# Mutating a nanobody against ribonuclease P protein

The target is the protein component of a bacterial ribonuclease P.

Target sequence: METDGLERFPKEERISKWKEIERVLREGESLRGSFFTLFIRRAERRRFGILTKKIKGGVKRNKLRRRLREIYRKEKKWMEDGIEIVVVVGKEALEKTYWELREEFLGLLKKGGYWKGPS

Starting nanobody, numbered sequentially rather than by an antibody scheme: EVQLVESGGGLVQPGGSLRLSCTTSTSSLRFSLMGWYRQAPGKQRELVASITVDDVTLYADSMKGRFTISRDNARNTVFLEMNNLTTEDTAVYYCNAADNSNRYLKPNYWGQGTQVTVSS

A model of the two together, with the target as the first chain:
């Protein structure tokens, strides 16, 4: 259920312009994981974007983007306010379960000090 | 201390090509993002292209299809291939490297620049 109440991903929270993506990559803290790297920048509003690295097939890319957006939608209430996140993700993530991706995503947020939810 | 050295600039006729190089004094894998910027006389410095440590590339819309950024980590070097050059591409081109692994210290390093002049 995409609209499970307060877990929406509105267009205003999406990072799509190349200048905005580059700003997050250049100014944000990089947090490297096994399946992806998060780039996180403090800002006035929260936003989320995804860059896929050399993943062939539009279906595979879209499925991965959908899973990462789902994690963001469900977990953003537990994140620091006012951060912009760009996830750089490779083909290694295609074979992972939703829960493995979520575990790494939350682990990186905790490592960087951007998580305010349950341990 | 990090040093970035650009090379490959010069004078070229319209329609020509150049390849710029930027070599770092330390491992290029240290930097989460490297890129090329340019500044024409009387204009603001603008992004041309960037490449992440994971080889994801970003281009300014006006450069898309004409310019290609790439990297050779064994040589600690980032390249910019510039094709179909016009006089509007005349500028000093600067290399940039960002070290974003430390949330408290996020230094950006800049090279001295290399002049590209497109002229008949």
């Amino acid at each position: 259920m995409e609209t499970d109440g307060l877990e929406r991903f509105p267009k205003e929270e999406r990072i799509s312009k190349w200048k905005e993506i580059e700003r997050v990559l250049r100014e944000g803290e990089s947090l490297r994981g096994s399946f992806f790297t998060l780039f996180i920048r403090r800002a006035e509003r929260r936003r989320f974007g995804i860059l896929t690295k050399k993943i062939k097939g539009g279906v595979k890319r879209n499925k991965l983007r959908r899973r990462l957006r789902e994690i963001y939608r469900k977990e953003k209430k537990w994140m620091e306010d006012g951060i912009e996140i760009v996830v750089v993700v490779g083909k290694e993530a295609l074979e992972k379960t939703y829960w493995e991706l979520r575990e790494e995503f939350l682990g990186l947020l905790k490592k960087g000090g951007y998580w305010k939810g349950p341990s | 201390e990090v040093q970035l050295v650009e090379s490959g600039g010069g004078l070229v006729q319209p329609g020509g090509s150049l390849r710029l190089s930027c070599t770092t004094s330390t491992s290029s894998l240290r930097f989460s993002l490297m890129g090329w910027y340019r500044q024409a006389p009387g204009k603001q410095r603008e992004l041309v292209a960037s490449i992440t440590v994971d080889d994801v590339t970003l281009y300014a819309d006006s450069m898309k299809g004409r310019f290609t950024i790439s990297r050779d980590n064994a040589r600690n070097t980032v390249f910019l291939e510039m094709n179909n050059l016009t006089t509007e591409d005349t500028a000093v081109y600067y290399c940039n490297a960002a070290d974003n692994s430390n949330r408290y210290l996020k230094p950006n390093y800049w090279g001295q620049g290399t002049q590209v002049t497109v002229s008949s």

All structures and binding changes here are computed predictions, not measurements.

## p.Val53Leu + p.Asp54Glu + p.Ala98Ile

In the binder's CDR2, Val53 rests against target Arg32, and Asp54 contacts target Lys53, hydrogen-bonding to it through the backbone. In CDR3, Ala98 meets target Arg26. What happens when all three side chains grow?

Result: The mutant is predicted to bind much more tightly and becomes the incumbent, the design on which further mutations are made. Leu53 and Ile98 keep the same partners, while Glu54 hydrogen-bonds to target Thr37 and lies against target Val88, Val89 and Gly90. Binder Thr52, Val56 and Asp61 also gain contacts. The larger residues may fit the surface better, but no single mutation can take the credit.

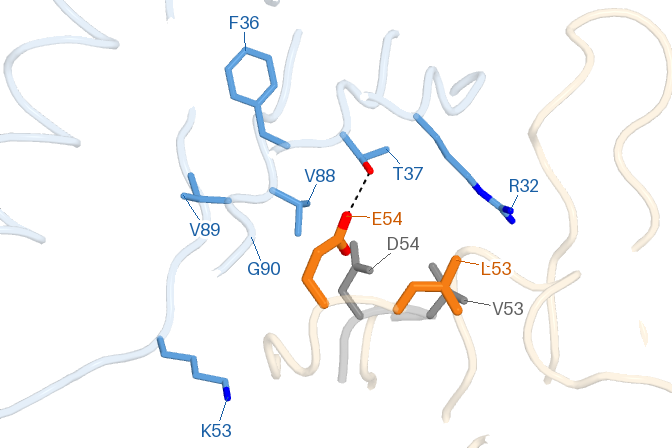
Binder p.Asp54Glu and p.Val53Leu near target Arg32, Thr37, Lys53 and Val88, with old side chains gray, new ones orange and target residues blue. Dashes in these pictures mark polar contacts in a single prediction; the discussion ignores those that don't recur across predictions.

## p.Ser32Thr

Binder Ser32, in CDR1, sits against target Phe39. Does an extra methyl group matter?

Result: Predicted binding is tighter, and Thr32 is carried forward. It touches target Ser30 as well as Phe39, so the methyl probably fills a little space between these strand residues.

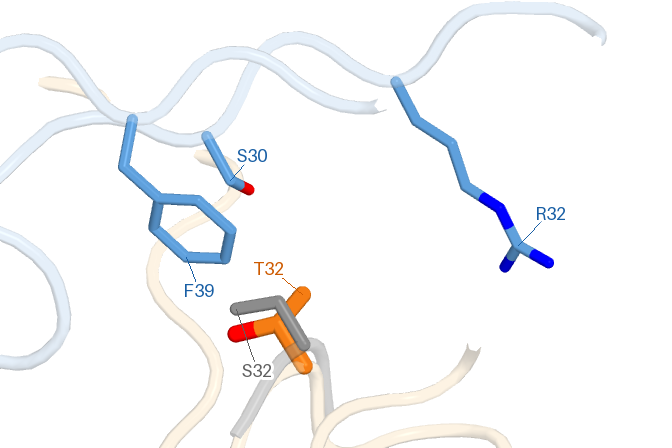
Binder p.Ser32Thr beside target Ser30, Arg32 and Phe39.

## p.Leu58Glu

Leu58 of CDR2 lies among target Trp18, Ile21, Glu22 and Leu51. How does glutamate fare here?

Result: It is predicted to diminish binding sharply, so Leu58 stays. The mutant cannot be placed reliably on the target. A likely cause is the cost of burying a negative charge among hydrophobic side chains and next to another glutamate.

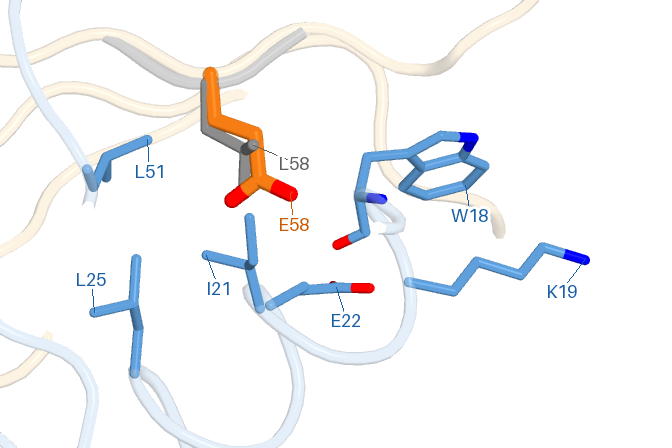
Binder p.Leu58Glu, laid onto the incumbent's pose, with target Trp18, Ile21, Glu22 and Leu51.

## p.Asn100Thr

In CDR3, Asn100 hydrogen-bonds to target Ser30 and to the backbone of target Leu25 and Gly28, and touches target Phe39. What does threonine do in its place?

Result: This mutant is predicted to bind better and takes over as incumbent. Thr100 keeps the backbone and side-chain bonds to Ser30 but gives up the other contacts. Binder Lys106 gains target Glu27, while binder Ile98 loses target Arg26. The contacts alone do not explain the gain; perhaps a β-branched residue steadies the backbone for pairing with the target strand.

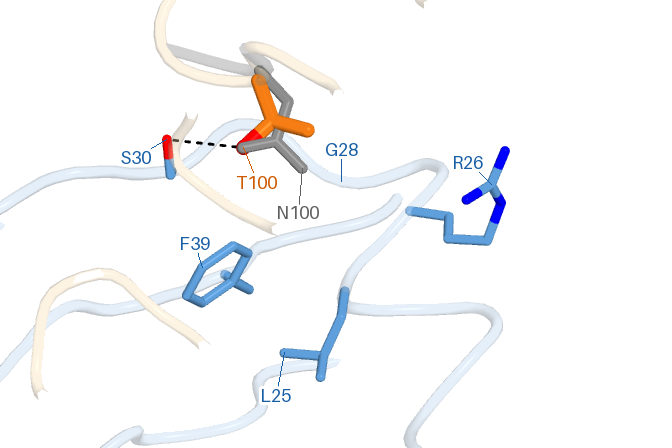
Binder p.Asn100Thr with target Leu25, Gly28, Ser30 and Phe39.

## p.Asn108Ser

Asn108 of CDR3 only grazes target Arg26. Does shortening it to serine change anything?

Result: The mutant is predicted to bind more weakly and is set aside. Ser108 grazes Arg26 too, and binder Ile98 regains contact with that arginine, so the contacts offer no clear cause.

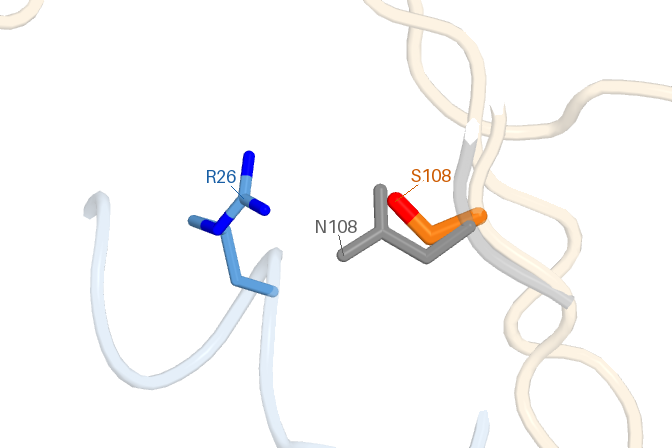
Binder p.Asn108Ser near target Arg26.

## p.Val56Tyr

Val56 of CDR2 nestles against target Leu51, Thr52 and Val88. What follows from putting an aromatic ring there?

Result: Much weaker binding is predicted, and the incumbent stands. Tyr56 still meets target Leu51 and Thr52 but not Val88. Binder Thr52, Glu54 and Leu58 lose target Val88, Gly90 and Leu51, respectively, suggesting that the bulky ring pries its neighbors off the surface.

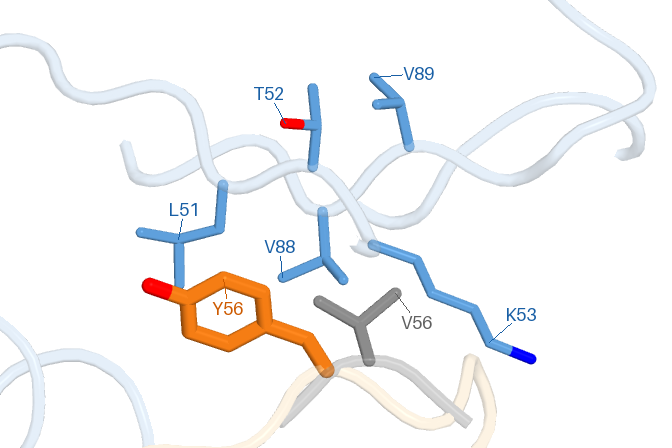
Binder p.Val56Tyr with target Leu51, Thr52 and Val88.

## p.Lys106Arg

Lys106 of CDR3 lies along target Glu27 and Gly28, at the end of a helix. How does arginine compare?

Result: The two are predicted to bind about equally well, and Lys106 remains. Arg106 touches Glu27 and hydrogen-bonds to the backbone of target Arg26, Glu27 and Gly28. These added bonds bring no evident benefit, so the shared positive charge may be what counts.

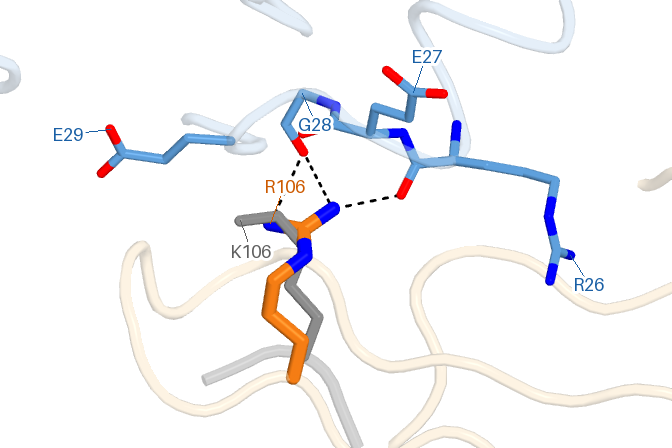
Binder p.Lys106Arg beside target Arg26, Glu27 and Gly28.

## p.Asp55Gly + p.Thr57Ser + p.Tyr104Asp

In CDR2, Asp55 and Thr57 just brush target Lys53 and Leu51, respectively. Tyr104 of CDR3 has no lasting contact with the target. What is the effect of changing them together?

Result: The combination is predicted to bind worse and is dropped. The new residues remain peripheral, but binder Leu58 loses target Leu51 as binder Val56 gains target Lys53. Glycine and serine may loosen CDR2, although their effects cannot be separated from that of Asp104.

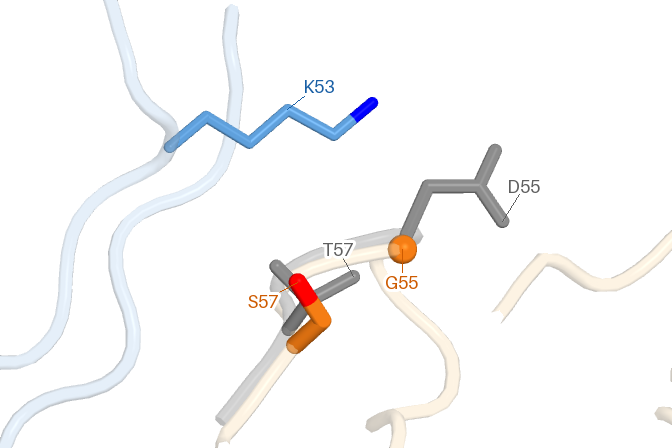
Binder p.Thr57Ser and p.Asp55Gly near target Lys53.

## p.Lys106Tyr

Binder Lys106 contacts target Glu27 and Gly28. What if a neutral, aromatic tyrosine replaces it?

Result: The mutant is predicted to bind far worse, leaving the incumbent in place. No dependable model of the complex emerges. Since arginine is tolerated, the site plausibly favors a flexible, positive side chain near Glu27 and the carbonyls at the helix end.

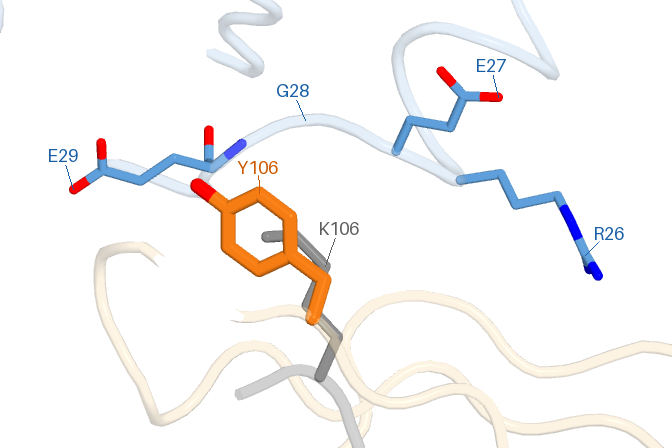
Binder p.Lys106Tyr with target Arg26, Glu27, Gly28 and Glu29.

## p.Leu53Thr

Leu53 of CDR2 leans on target Arg32. How does the smaller, polar threonine perform?

Result: Predicted binding is essentially unchanged, and Leu53 is retained. Thr53 hardly reaches Arg32; binder Thr100 gains target Arg26, and binder Leu58 loses target Leu51. Close packing at position 53 appears to contribute little.

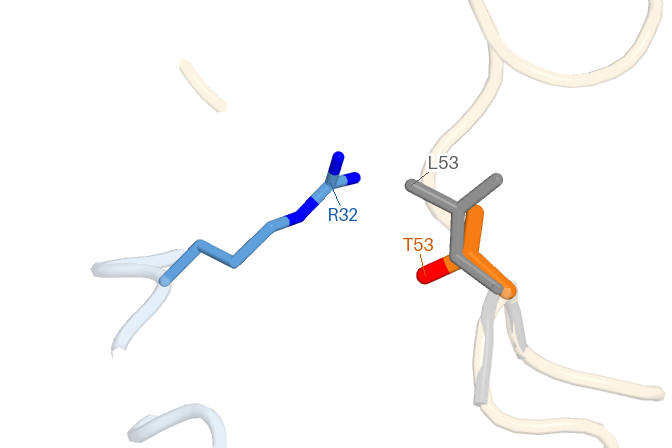
Binder p.Leu53Thr beside target Arg32.

## p.Thr100Ser

Binder Thr100 hydrogen-bonds to target Ser30 through both backbone and side chain. What happens with serine, which has the hydroxyl without the methyl?

Result: The mutation is predicted to diminish binding greatly, so Thr100 stays. Ser100 makes only glancing contact with Ser30, and binder Ser101 loses its backbone bond to that residue too. A hydroxyl alone seems insufficient: threonine, like the earlier asparagine, may have the shape needed to hold this segment in position.

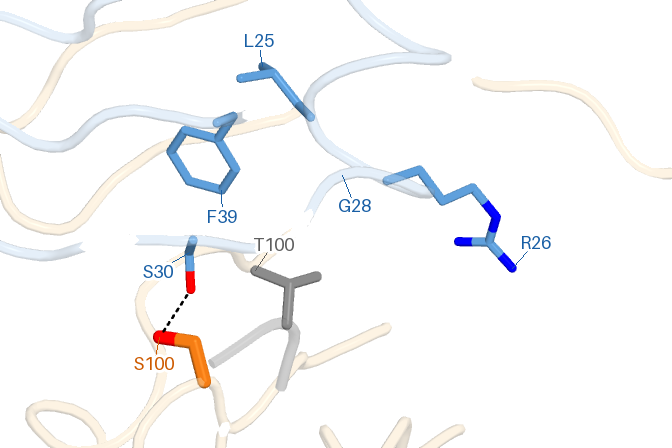
Binder p.Thr100Ser with target Leu25, Gly28, Ser30 and Phe39.

## p.Lys106Leu

Where binder Lys106 runs past target Glu27 and Gly28, what does a branched hydrocarbon side chain do?

Result: With leucine, the nanobody is predicted to bind much more weakly, and its position on the target is uncertain. Lys106 is kept. Taken with arginine and tyrosine, this suggests that nonpolar contact cannot replace reach and positive charge.

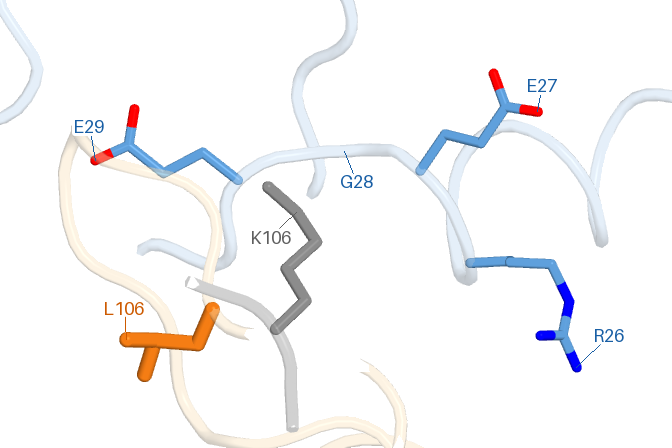
Binder p.Lys106Leu near target Arg26, Glu27, Gly28 and Glu29.

## p.Arg103Trp

Arg103 of CDR3 lies against target Glu29, forms a salt bridge with it and hydrogen-bonds to the backbone of target Gly112. How does tryptophan fare?

Result: Far worse binding is predicted, and the incumbent holds. The mutant has no well-defined binding arrangement. Tryptophan cannot form the salt bridge, and its rigid ring is probably ill suited to spanning these polar partners.

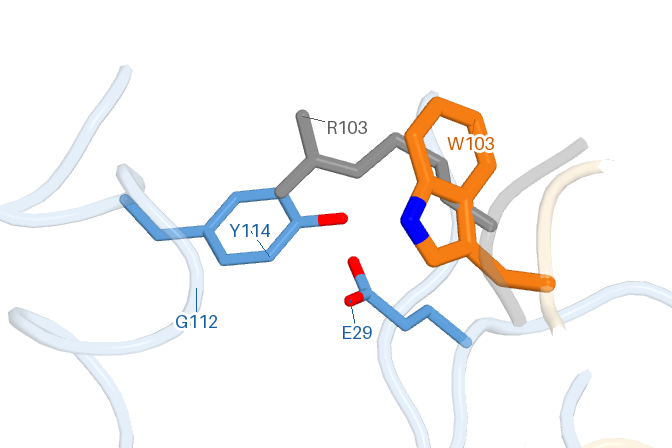
Binder p.Arg103Trp with target Glu29, Gly112 and Tyr114.

## p.Asp55Glu + p.Thr100Leu + p.Arg103Gln

Binder Asp55 skims target Lys53, binder Thr100 bonds to target Ser30, and binder Arg103 engages target Glu29 and Gly112. What comes of a longer acid, a hydrophobic residue and a neutral amide in their places?

Result: This mutant is predicted to bind much more weakly and is discarded. Its contacts cannot be assigned with confidence. Losing the hydroxyl at 100 and the charge at 103 are both plausible causes, but the combination cannot apportion blame.

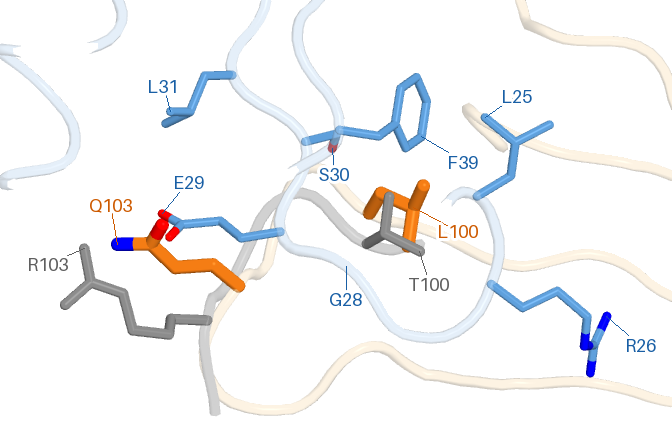
Binder p.Thr100Leu and p.Arg103Gln, laid onto the incumbent's pose, with target Gly28, Glu29, Ser30 and Phe39.

## p.Ser101Asp

Ser101 of CDR3 hydrogen-bonds to target Ser30 through its own backbone. Does switching the side chain to aspartate matter?

Result: It is predicted to diminish binding severely, and Ser101 remains. No trustworthy placement is found. The carboxylate might be repelled by target Glu29, or the larger side chain might distort the binder's loop.

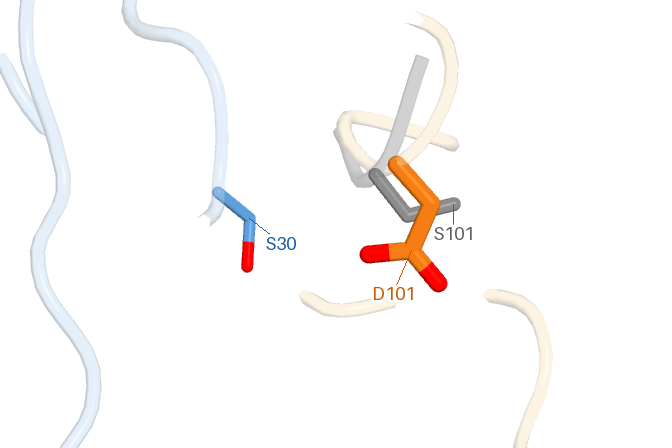
Binder p.Ser101Asp beside target Ser30.

## p.Ser101His

What if binder Ser101, with its backbone bond to target Ser30, becomes a largely uncharged histidine instead?

Result: This mutant is also predicted to bind far worse and is not kept. His101 has no persistent target contact, though binder Ile98 regains target Arg26. Negative charge cannot explain both substitutions, so the loop more likely needs a small residue here.

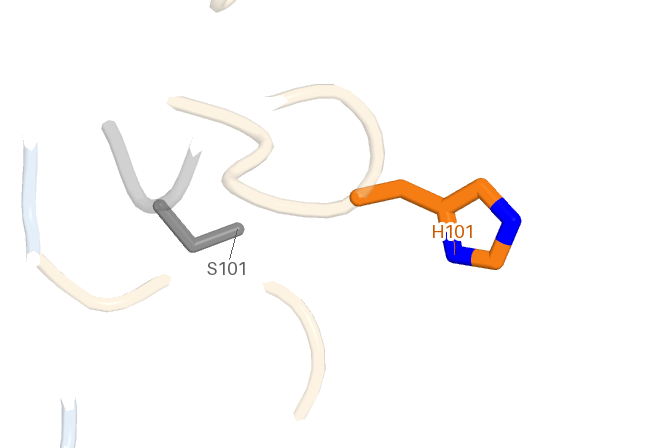
Binder p.Ser101His, with the old binder laid onto the new pose and no target residue close enough to draw.

## p.Thr100Leu

Binder Thr100 pairs with the target strand at Ser30. What does leucine do here as the sole mutation?

Result: On its own, it is predicted to diminish binding greatly, and the incumbent is unchanged. The modelled complex is too uncertain to read. Leucine is bulkier than threonine and lacks the polar group that both threonine and asparagine offer Ser30. It could suffice to explain the earlier triple mutant containing it, leaving the effects of Glu55 and Gln103 unknown.

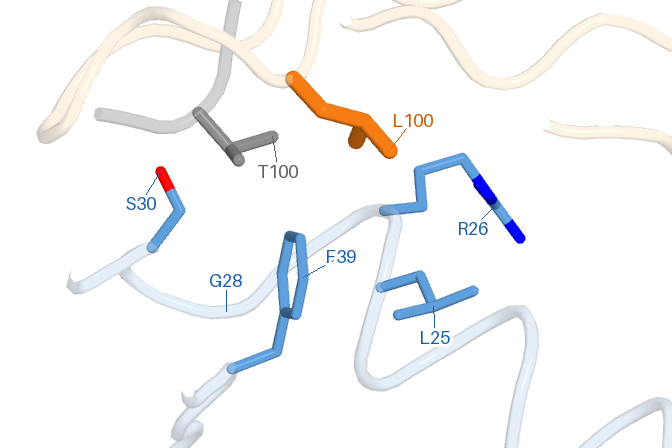
Binder p.Thr100Leu with target Leu25, Gly28, Ser30 and Phe39.

## p.Glu54Asn

Glu54 of CDR2 hydrogen-bonds to target Thr37 and rests on target Val88 and Gly90. How does a shorter, neutral asparagine compare?

Result: The mutant is predicted to bind about as tightly as the incumbent, which keeps Glu54. Asn54 lacks the Thr37 bond and only brushes target Val88, Val89 and Gly90. Neither that bond nor the negative charge seems essential, a caution against crediting them for the first mutant's gain.

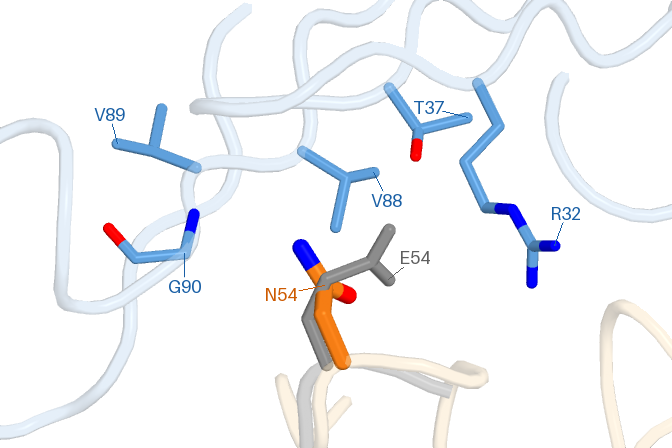
Binder p.Glu54Asn near target Thr37, Val88, Val89 and Gly90.

## p.Asp55Gly + p.Thr57Ser + p.Pro107Arg

Binder Asp55 and Thr57 lightly touch target Lys53 and Leu51, while Pro107 of CDR3 has no consistent partner. What happens when the first two shrink and the proline becomes arginine?

Result: Weaker binding is predicted, so none is adopted. The new residues make little or no contact. Binder Glu54 loses target Gly90, binder Leu58 loses target Leu51, and binder Thr100 loses a backbone bond to target Ser30, though binder Ile98 regains target Arg26. Both mutants carrying Gly55 and Ser57 fall behind, which casts suspicion on that pair without isolating it.

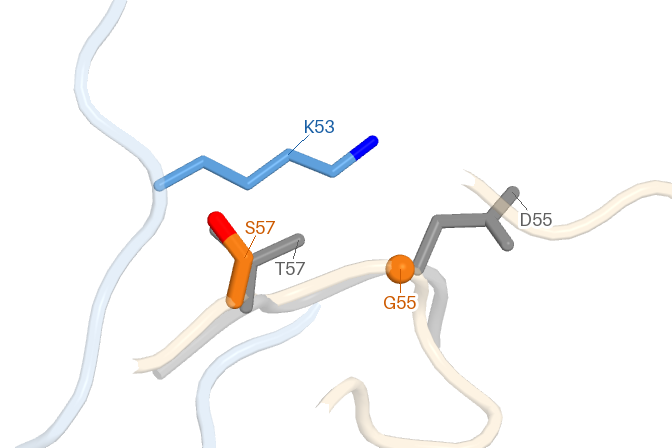
Binder p.Asp55Gly and p.Thr57Ser beside target Lys53.

## p.Ser32Thr + p.Val53Leu + p.Asp54Glu + p.Ala98Ile + p.Asn100Thr

The best design overall carries these five mutations. It is predicted to bind much more tightly than the starting nanobody, and its interface is modelled with confidence.

Final sequence: EVQLVESGGGLVQPGGSLRLSCTTSTSSLRFTLMGWYRQAPGKQRELVASITLEDVTLYADSMKGRFTISRDNARNTVFLEMNNLTTEDTAVYYCNAIDTSNRYLKPNYWGQGTQVTVSS

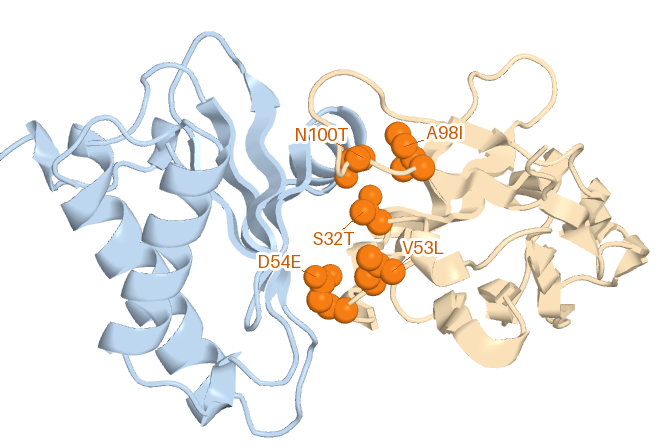
The whole final complex, with the target pale blue, the binder pale orange and side chains that differ from the start as orange spheres.

## What this target wants from a binder

Along the target's stretch from Glu27 to Ser30, the predictions favor a precisely shaped CDR3 with positive charges. Threonine does best at binder position 100, ahead of asparagine and far ahead of serine or leucine. Small Ser101 continues the bonding to target Ser30, and binder Thr32 is preferred to serine beside target Ser30 and Phe39. Binder Arg103 complements target Glu29, while either lysine or arginine suits position 106 near target Glu27.

On the surface formed by target Trp18, Ile21, Leu51 and Val88, the predictions favor moderately sized aliphatic side chains, namely binder Val56 and Leu58. Binder Leu33, Tyr37, Leu47, Ala60, Asp61 and Asn96 also contact the target helix bearing Trp18, Glu22 and Arg26, but their preferences are untested. Binder positions 53 and 54 are more forgiving, accepting threonine and asparagine, respectively.

The predictions argue against an acid at binder position 58, a bulky ring at 56, larger residues at 101, and hydrophobic or aromatic replacements for the positive charges at 103 and 106. Even lightly contacting positions call for care: serine at 108 and both combinations that shrink residues 55 and 57 are predicted to diminish binding.